# Reading a nanobody interface with a DUF2835 family protein

The target, a DUF2835 family protein from Gammaproteobacteria: MSNPGPAVSSIDVRLSIPAQEYLRLYQSGVANVSAVAVDGRRVQFPSRALRPFVTHQGVVGMFRLYLDEDNRLVNLVRV

The starting binder, a nanobody of 120 residues: QVQLVETGGGLVQAGGSLRLSCAASGNISSILDMGWFRQAPGKQRELVAAIVNERYALYADSVKGRFTISRDNTKGSVYLQMNSLKPEDTAVYYCAAGLRSSINSEYDYWGRGTQVTVSS

The two are predicted to dock like this:
Amino acid sequence: MSNPGPAVSSIDVRLSIPAQEYLRLYQSGVANVSAVAVDGRRVQFPSRALRPFVTHQGVVGMFRLYLDEDNRLVNLVRV
Amino acid sequence: QVQLVETGGGLVQAGGSLRLSCAASGNISSILDMGWFRQAPGKQRELVAAIVNERYALYADSVKGRFTISRDNTKGSVYLQMNSLKPEDTAVYYCAAGLRSSINSEYDYWGRGTQVTVSS
Repeated sequence: MSNPGPAVSSIDVRLSIPAQEYLRLYQSGVANVSAVAVDGRRVQFPSRALRPFVTHQGVVGMFRLYLDEDNRLVNLVRV
Repeated sequence: QVQLVETGGGLVQAGGSLRLSCAASGNISSILDMGWFRQAPGKQRELVAAIVNERYALYADSVKGRFTISRDNTKGSVYLQMNSLKPEDTAVYYCAAGLRSSINSEYDYWGRGTQVTVSS
């Protein structure tokens, strides 16, 4: 698919990725972060979606992933 | 739209230095990341260095300590200072830019590339 459809669901994840680890993921071409969501579901999503939230502490916080009907990431925000 | 133009490539002796420049034009405010990739003949394109989220530099292990990436936010330019060059650094070097809006893709815009040749 060339474009994701509109968001139909969301899932919340808490992340605490050290800065060195995030940059290594970015550098290595590893495309996805794996995490267990607040509700227990395992999710994978592109590591580059987290680029706007990178700081000297890495990527830390609670994030909401918006998904389309095919479970493709449509948007990701800090909550 | 964003256009990227690389300059600064050339032939240099091993141990020498080069500085690559990449000028961005168009909607440069839409850019979040800029970086340099390289591709040697018969090899896959690889990330050399990038500035992520406008300010966080990262480097491939093979170039750490020798290369320095920098960005001029006001000009939309990115630079790669390459010191202590080795024949293994010989490649076409590409500038790339990633948009703020991009979630599921690699870099969105690419330059035409500039040849760097390091002779022994």

Residues are numbered sequentially along each chain, without an antibody numbering scheme. The site includes two helical stretches of the target, one carrying L23, Y26 and Q27, the other A49, R51 and P52, plus the loop from V54 to H56. The nanobody meets it with all three binding loops (CDR1, CDR2 and CDR3) and its framework residue L47.

Every structure and binding outcome here comes from computation, not experiment. Each trial changes the parent, meaning the best binder so far, and only predicted improvements carry forward.

## Trial 1: L32S

Problem: L32 in CDR1 rests against target R51 and P52. Does L32S do anything to binding at all?

Solution: Yes, it weakens predicted binding, and no reliable pose emerges. Serine is probably too small and polar to cover the proline ring and arginine stem.

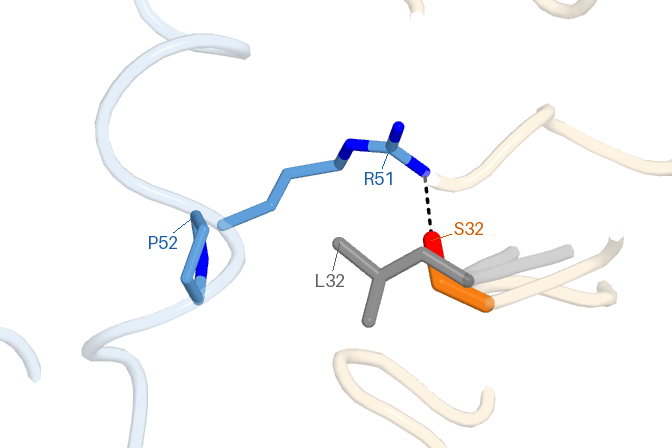
L32S beside target R51 and P52, with the old side chain gray, the new one orange and target residues blue. Dashes in these pictures mark polar contacts in a single prediction; the text follows the consensus of the predictions, so the two can differ.

## Trial 2: S105G

Problem: S105 in CDR3 grazes target R48. With S105G as the only difference, would binding remain the same?

Solution: No, it is predicted to increase, so S105G is kept. Glycine only brushes target R48 and R51, but binder N53 gains a hydrogen bond to the target's P52 backbone and binder N104 reaches target P46, while some CDR2 contacts lapse. Glycine may let the loop settle more comfortably.

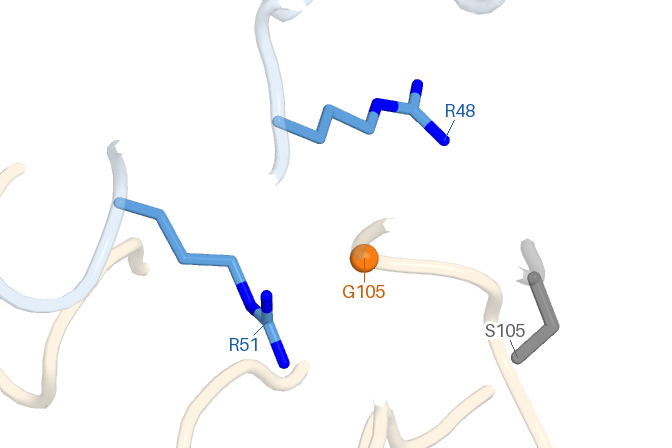
S105G near target R48 and R51, with the old binder overlaid on the new pose.

## Trial 3: V52H

Problem: V52 in CDR2 lies against target Y26. Does V52H compromise recognition?

Solution: Yes, predicted recognition suffers badly, leaving no dependable pose. A larger, polar ring probably cannot fit where compact valine sits.

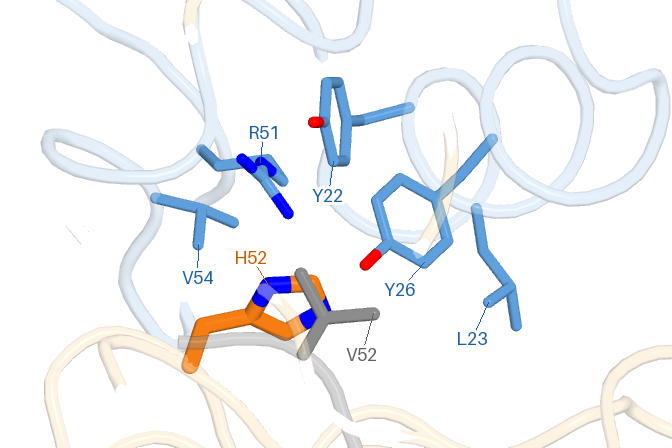
V52H among target Y22, L23, Y26, R51 and V54.

## Trial 4: Y107W

Problem: Y107 in CDR3 leans on target Y26 and hydrogen-bonds to it. What's the binding outcome of Y107W?

Solution: A predicted reduction, with the binder's placement uncertain. Tryptophan lacks the hydroxyl, and its broader ring may crowd this spot.

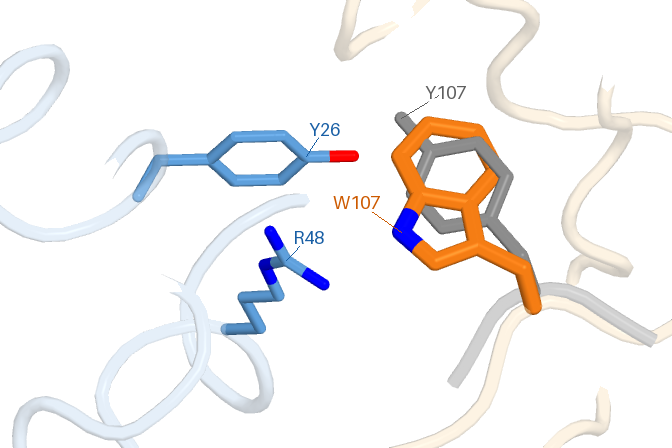
Y107W overlaid on the parent's pose, near target Y26 and R48.

## Trial 5: D33G

Problem: D33 in CDR1 touches target Y26 and R51, making a hydrogen bond with the first and a salt bridge with the second. Does D33G affect binding at all?

Solution: Yes, modelled binding weakens greatly, and no convincing complex forms. The likely cause is losing a carboxylate that ties both target residues to the binder.

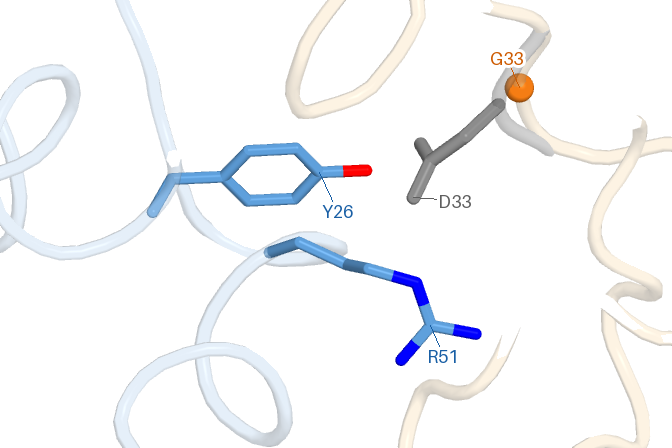
D33G overlaid on the parent's pose, beside target Y26 and R51.

## Trial 6: D33N

Problem: D33N preserves the side chain's size beside target Y26 and R51 but removes its charge. Would binding remain the same?

Solution: No, it is predicted to fall steeply, again without a reliable pose. Since asparagine can still form hydrogen bonds, the negative charge appears to be what matters.

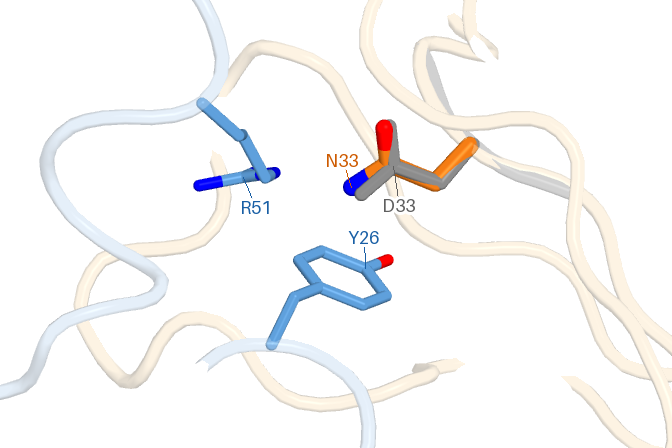
D33N overlaid on the parent's pose, beside target Y26 and R51.

## Trial 7: N104E

Problem: N104 in CDR3 contacts P46 on a target strand. Does N104E compromise recognition?

Solution: No, predicted recognition improves, and the change joins the parent. Glutamate keeps that contact, and binder Y56 settles against target H56. Negative charge may suit this arginine-bearing surface, though no new salt bridge appears to explain the gain.

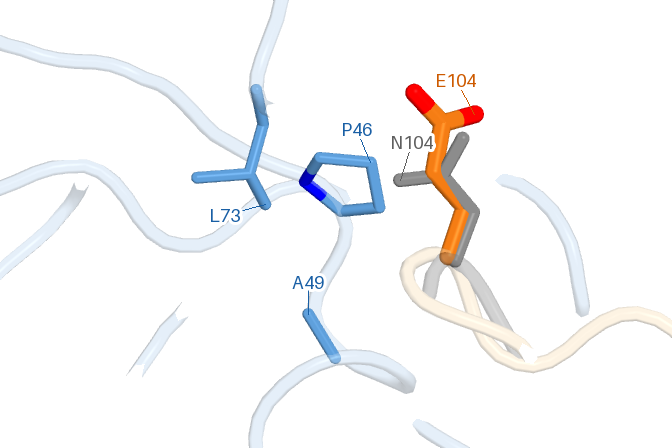
N104E with target P46, A49 and L73.

## Trial 8: Y56N

Problem: Y56 in CDR2 spans target L23, V54, T55 and H56. What's the binding outcome of Y56N?

Solution: A computed reduction. Asparagine retains only the contact with target L23. Losing touch with the target loop probably outweighs a new hydrogen bond from the binder's G105 backbone to target R48.

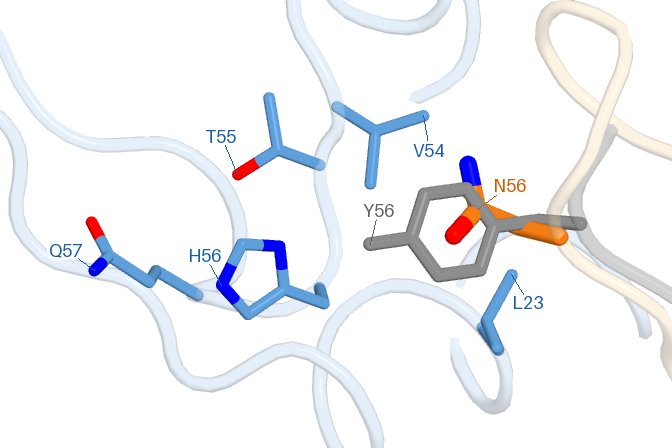
Y56N with target L23, V54, T55, H56 and Q57.

## Trial 9: G105W

Problem: G105 in CDR3 only skims target R48 and R51. Does G105W do anything to binding?

Solution: Yes, it sharply weakens predicted binding, and the binder finds no trustworthy placement. Sparse contact need not mean spare room: tryptophan likely crowds the interface or distorts the loop.

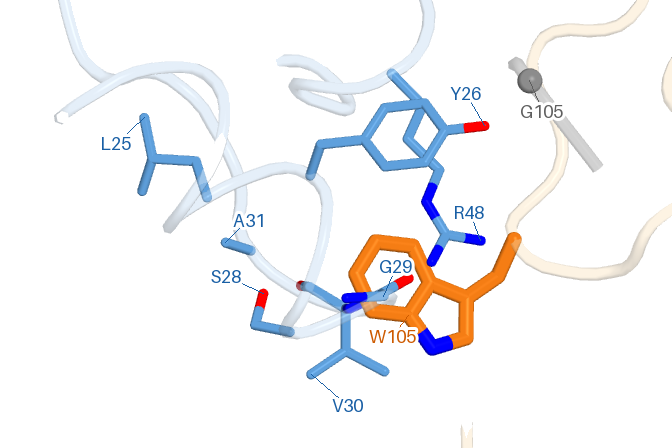
G105W overlaid on the parent's pose, among target L25, Y26, S28, G29, V30, A31 and R48.

## Trial 10: Y107H

Problem: Binder Y107 still touches and hydrogen-bonds to target Y26. If Y107H were the only difference, would binding remain the same?

Solution: No, modelled binding increases, making this the parent. Histidine hydrogen-bonds to the target's Y26 backbone and contacts Y26 and G29. The pose shifts: binder L47 gains contacts with target L23 and Q27, while binder L58 leaves target Y26 and Q27. The smaller polar ring may permit a better seating.

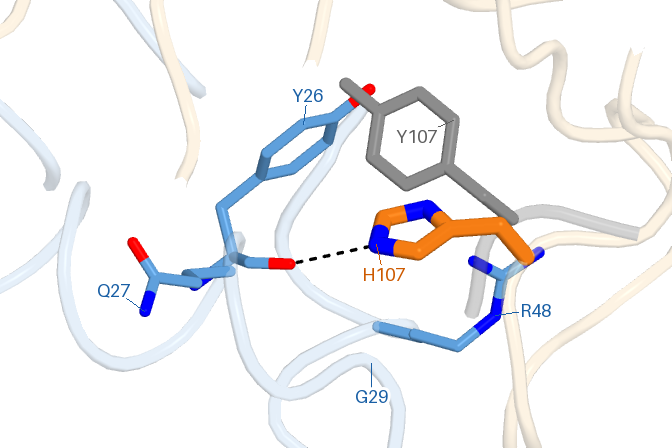
Y107H near target Y26, Q27, G29 and R48, with the old binder overlaid on the new pose.

## Trial 11: G105Y

Problem: The backbone of binder G105 now hydrogen-bonds to target R48. Does G105Y compromise recognition?

Solution: Yes, severely, in the prediction. Tyrosine reaches target V30, but the R48 bond disappears, as do binder I103's backbone bond to target A49 and binder E104's contact with target P46. Like the serine and tryptophan results, this suggests the loop fits best without a side chain here.

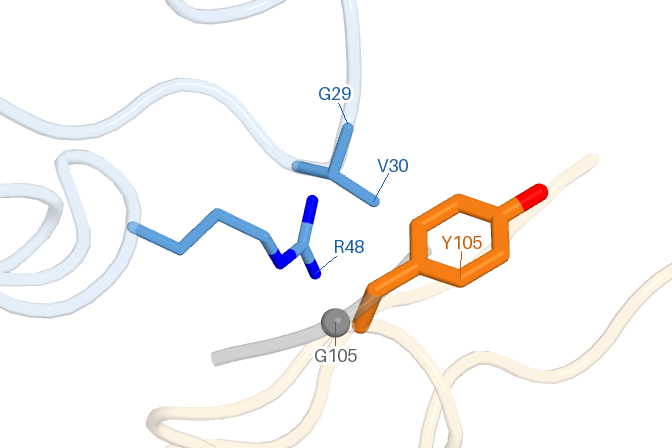
G105Y with target G29, V30 and R48.

## Trial 12: S101R

Problem: S101 in CDR3 has no lasting contact with the target. What's the binding outcome of S101R?

Solution: No meaningful shift is predicted, so the parent stands. Arginine finds no steady partner either, although some contacts elsewhere rearrange. This position probably faces solvent.

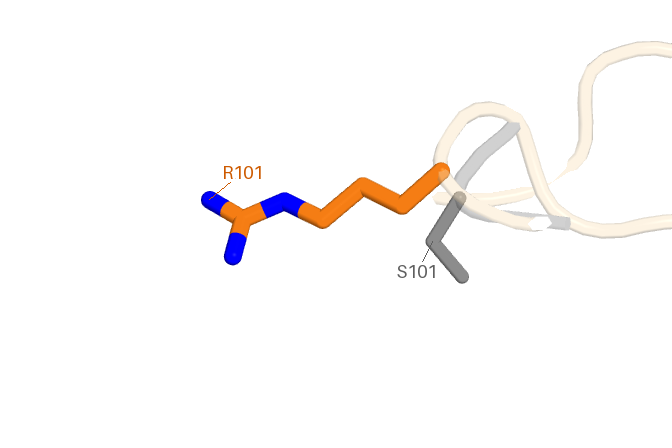
S101R, with no target residue near enough to draw.

## Trial 13: L32F

Problem: Binder L32 still covers target R51 and P52. Does L32F do anything to binding at all?

Solution: Not really: it is predicted to be neutral, and leucine stays. Phenylalanine covers the same pair. Set beside serine's result, this suggests that hydrophobic coverage matters but extra size adds nothing.

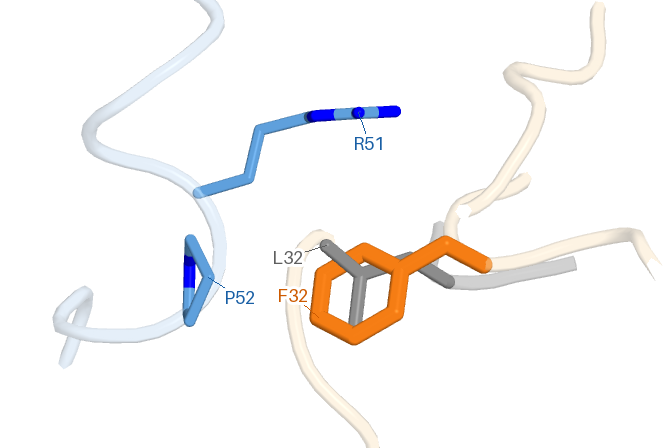
L32F beside target R51 and P52.

## Trial 14: H107I

Problem: Binder H107 contacts target Y26 and G29 and hydrogen-bonds to the Y26 backbone. With H107I alone, would binding remain the same?

Solution: No, computed binding drops sharply. Isoleucine touches target R48 instead, and binder L47 loses its contact with target L23 and its bond to Q27. A branched, nonpolar side chain apparently cannot replace a compact hydrogen-bonding ring.

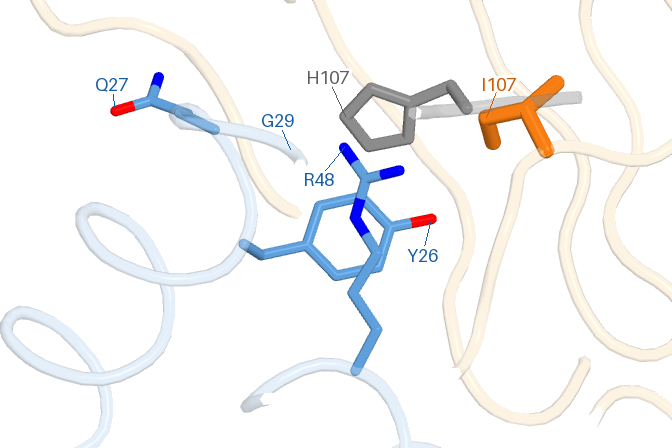
H107I with target Y26, Q27, G29 and R48.

## Trial 15: Y59S and G98D

Problem: Y59 in CDR2 grazes target L23, and G98 in CDR3 brushes target R48 and R51. Do Y59S and G98D together compromise recognition?

Solution: Yes, predicted recognition declines. The S59 backbone bonds to target Q20, and D98 makes a salt bridge with target R48 and a hydrogen bond with target Y26. However, binder D33 loses its own bond to Y26. The aspartates may compete, though neither change is tested alone.

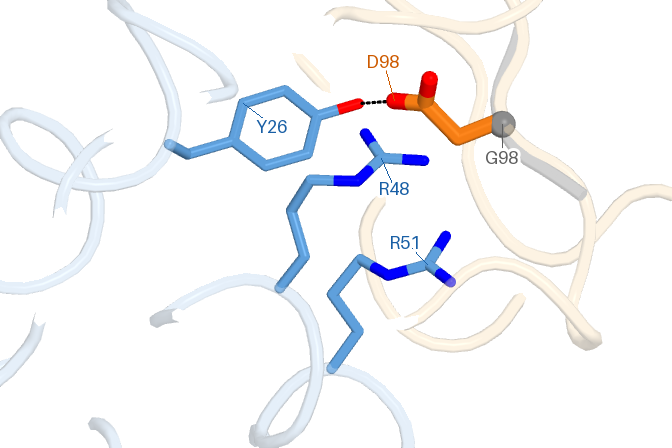
G98D with target Y26, R48 and R51.

## Trial 16: E104G and H107Y

Problem: In CDR3, E104 rests on target P46, while H107 engages target Y26 and G29. What's the binding outcome of E104G with H107Y?

Solution: A large predicted reduction. Glycine loses target P46. Tyrosine bonds to target Y26 and touches R48 but gives up G29, and binder L47 loses contacts. Both changes remove residues that helped earlier, so both may contribute.

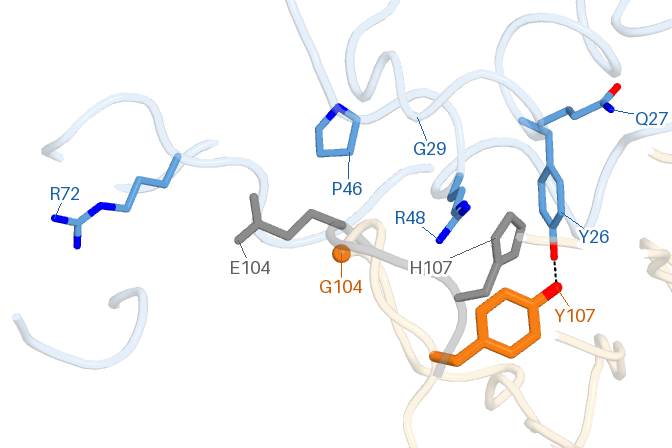
H107Y and E104G with target Y26, Q27, G29, P46, R48 and R72.

## Trial 17: N53W

Problem: N53 in CDR2 touches target P52 and hydrogen-bonds to the target backbone at P52 and V54. Does N53W affect binding at all?

Solution: Yes, predicted binding becomes far weaker, with no credible pose. Tryptophan probably cannot reproduce the small amide's bonds or fit so near the backbone.

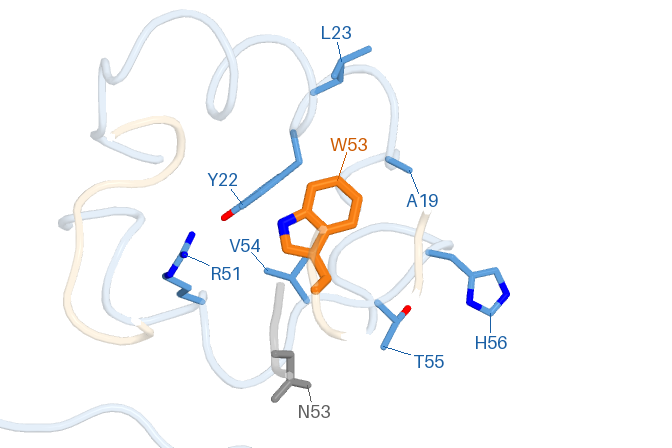
N53W among target A19, Y22, L23, R51, V54, T55 and H56.

## Trial 18: Y56R and R100Y

Problem: Y56 in CDR2 lies along target V54, T55 and H56, while R100 in CDR3 skims target R51. With Y56R and R100Y, would binding remain the same?

Solution: No, it is expected to decrease greatly, and the pose is unresolved. A long, charged arginine may suit the target loop poorly, but either change could be responsible.

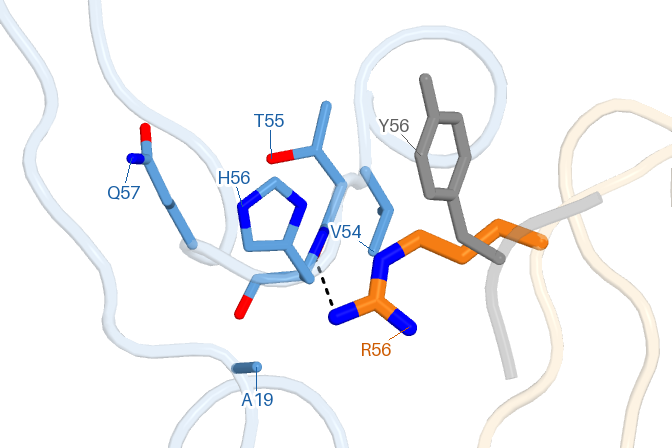
Y56R with target A19, V54, T55, H56 and Q57.

## Trial 19: V52P and Y56A

Problem: In CDR2, V52 contacts target Y26, R51 and V54, and Y56 contacts target V54, T55 and H56. Do V52P and Y56A compromise recognition?

Solution: No, predicted recognition improves, and both are kept. The proline meets target Y22 and V54, while alanine retains target V54 and T55. Binder N53 moves a hydrogen bond from the target's P52 backbone to that of R51, and binder R55 takes up the vacated partner. Two compact residues may reseat CDR2, but their contributions cannot be separated.

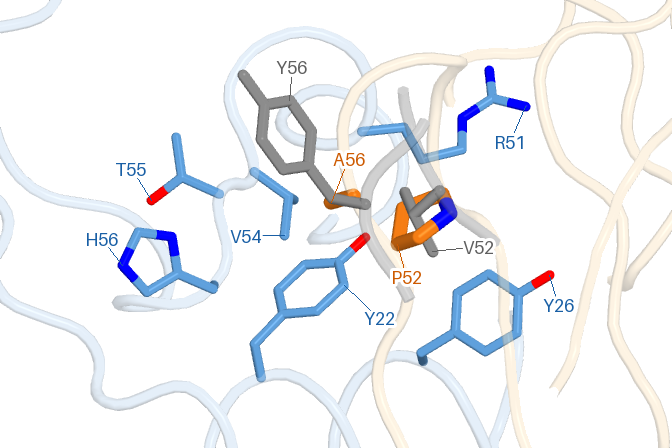
V52P and Y56A with target Y22, Y26, R51, V54, T55 and H56.

## What this target wants from a binder

The best design carries V52P, Y56A, N104E, S105G and Y107H. It is predicted to bind far better than the start, with a confidently modelled interface.

Its sequence: QVQLVETGGGLVQAGGSLRLSCAASGNISSILDMGWFRQAPGKQRELVAAIPNERAALYADSVKGRFTISRDNTKGSVYLQMNSLKPEDTAVYYCAAGLRSSIEGEHDYWGRGTQVTVSS

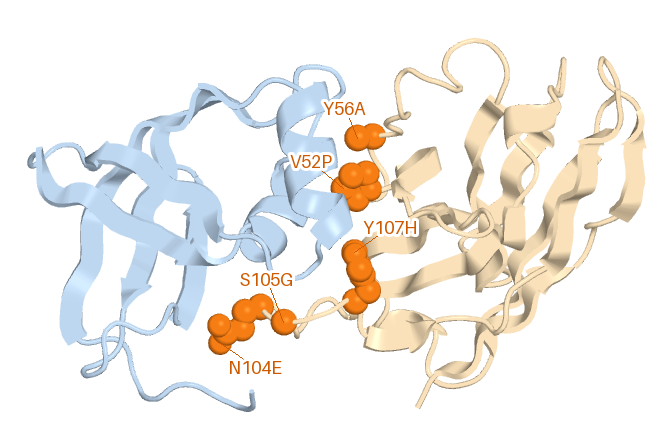
The whole final complex, with the target pale blue, the binder pale orange and side chains that differ from the start as orange spheres.

The predictions favor an interface built around target Y26 and R51. In CDR1, that means aspartate at 33 to engage both, and a hydrophobic leucine or phenylalanine at 32.

In CDR2, they favor asparagine at 53 for bonding to the target backbone, with proline at 52 and alanine at 56 as a pair. In CDR3, they favor glutamate at 104, glycine at 105 and histidine at 107, while 101 tolerates serine or arginine. Binder L47 and I103 add hydrophobic contacts, though no trial tests them.

The predictions argue against removing the charge at binder position 33, putting serine at 32, placing bulky aromatic rings at 52, 53 or 105, or using tryptophan or isoleucine at 107. They also discourage changes at 56 that abandon the target loop, and suggest judging any new salt bridge alongside the bonds lost when it forms.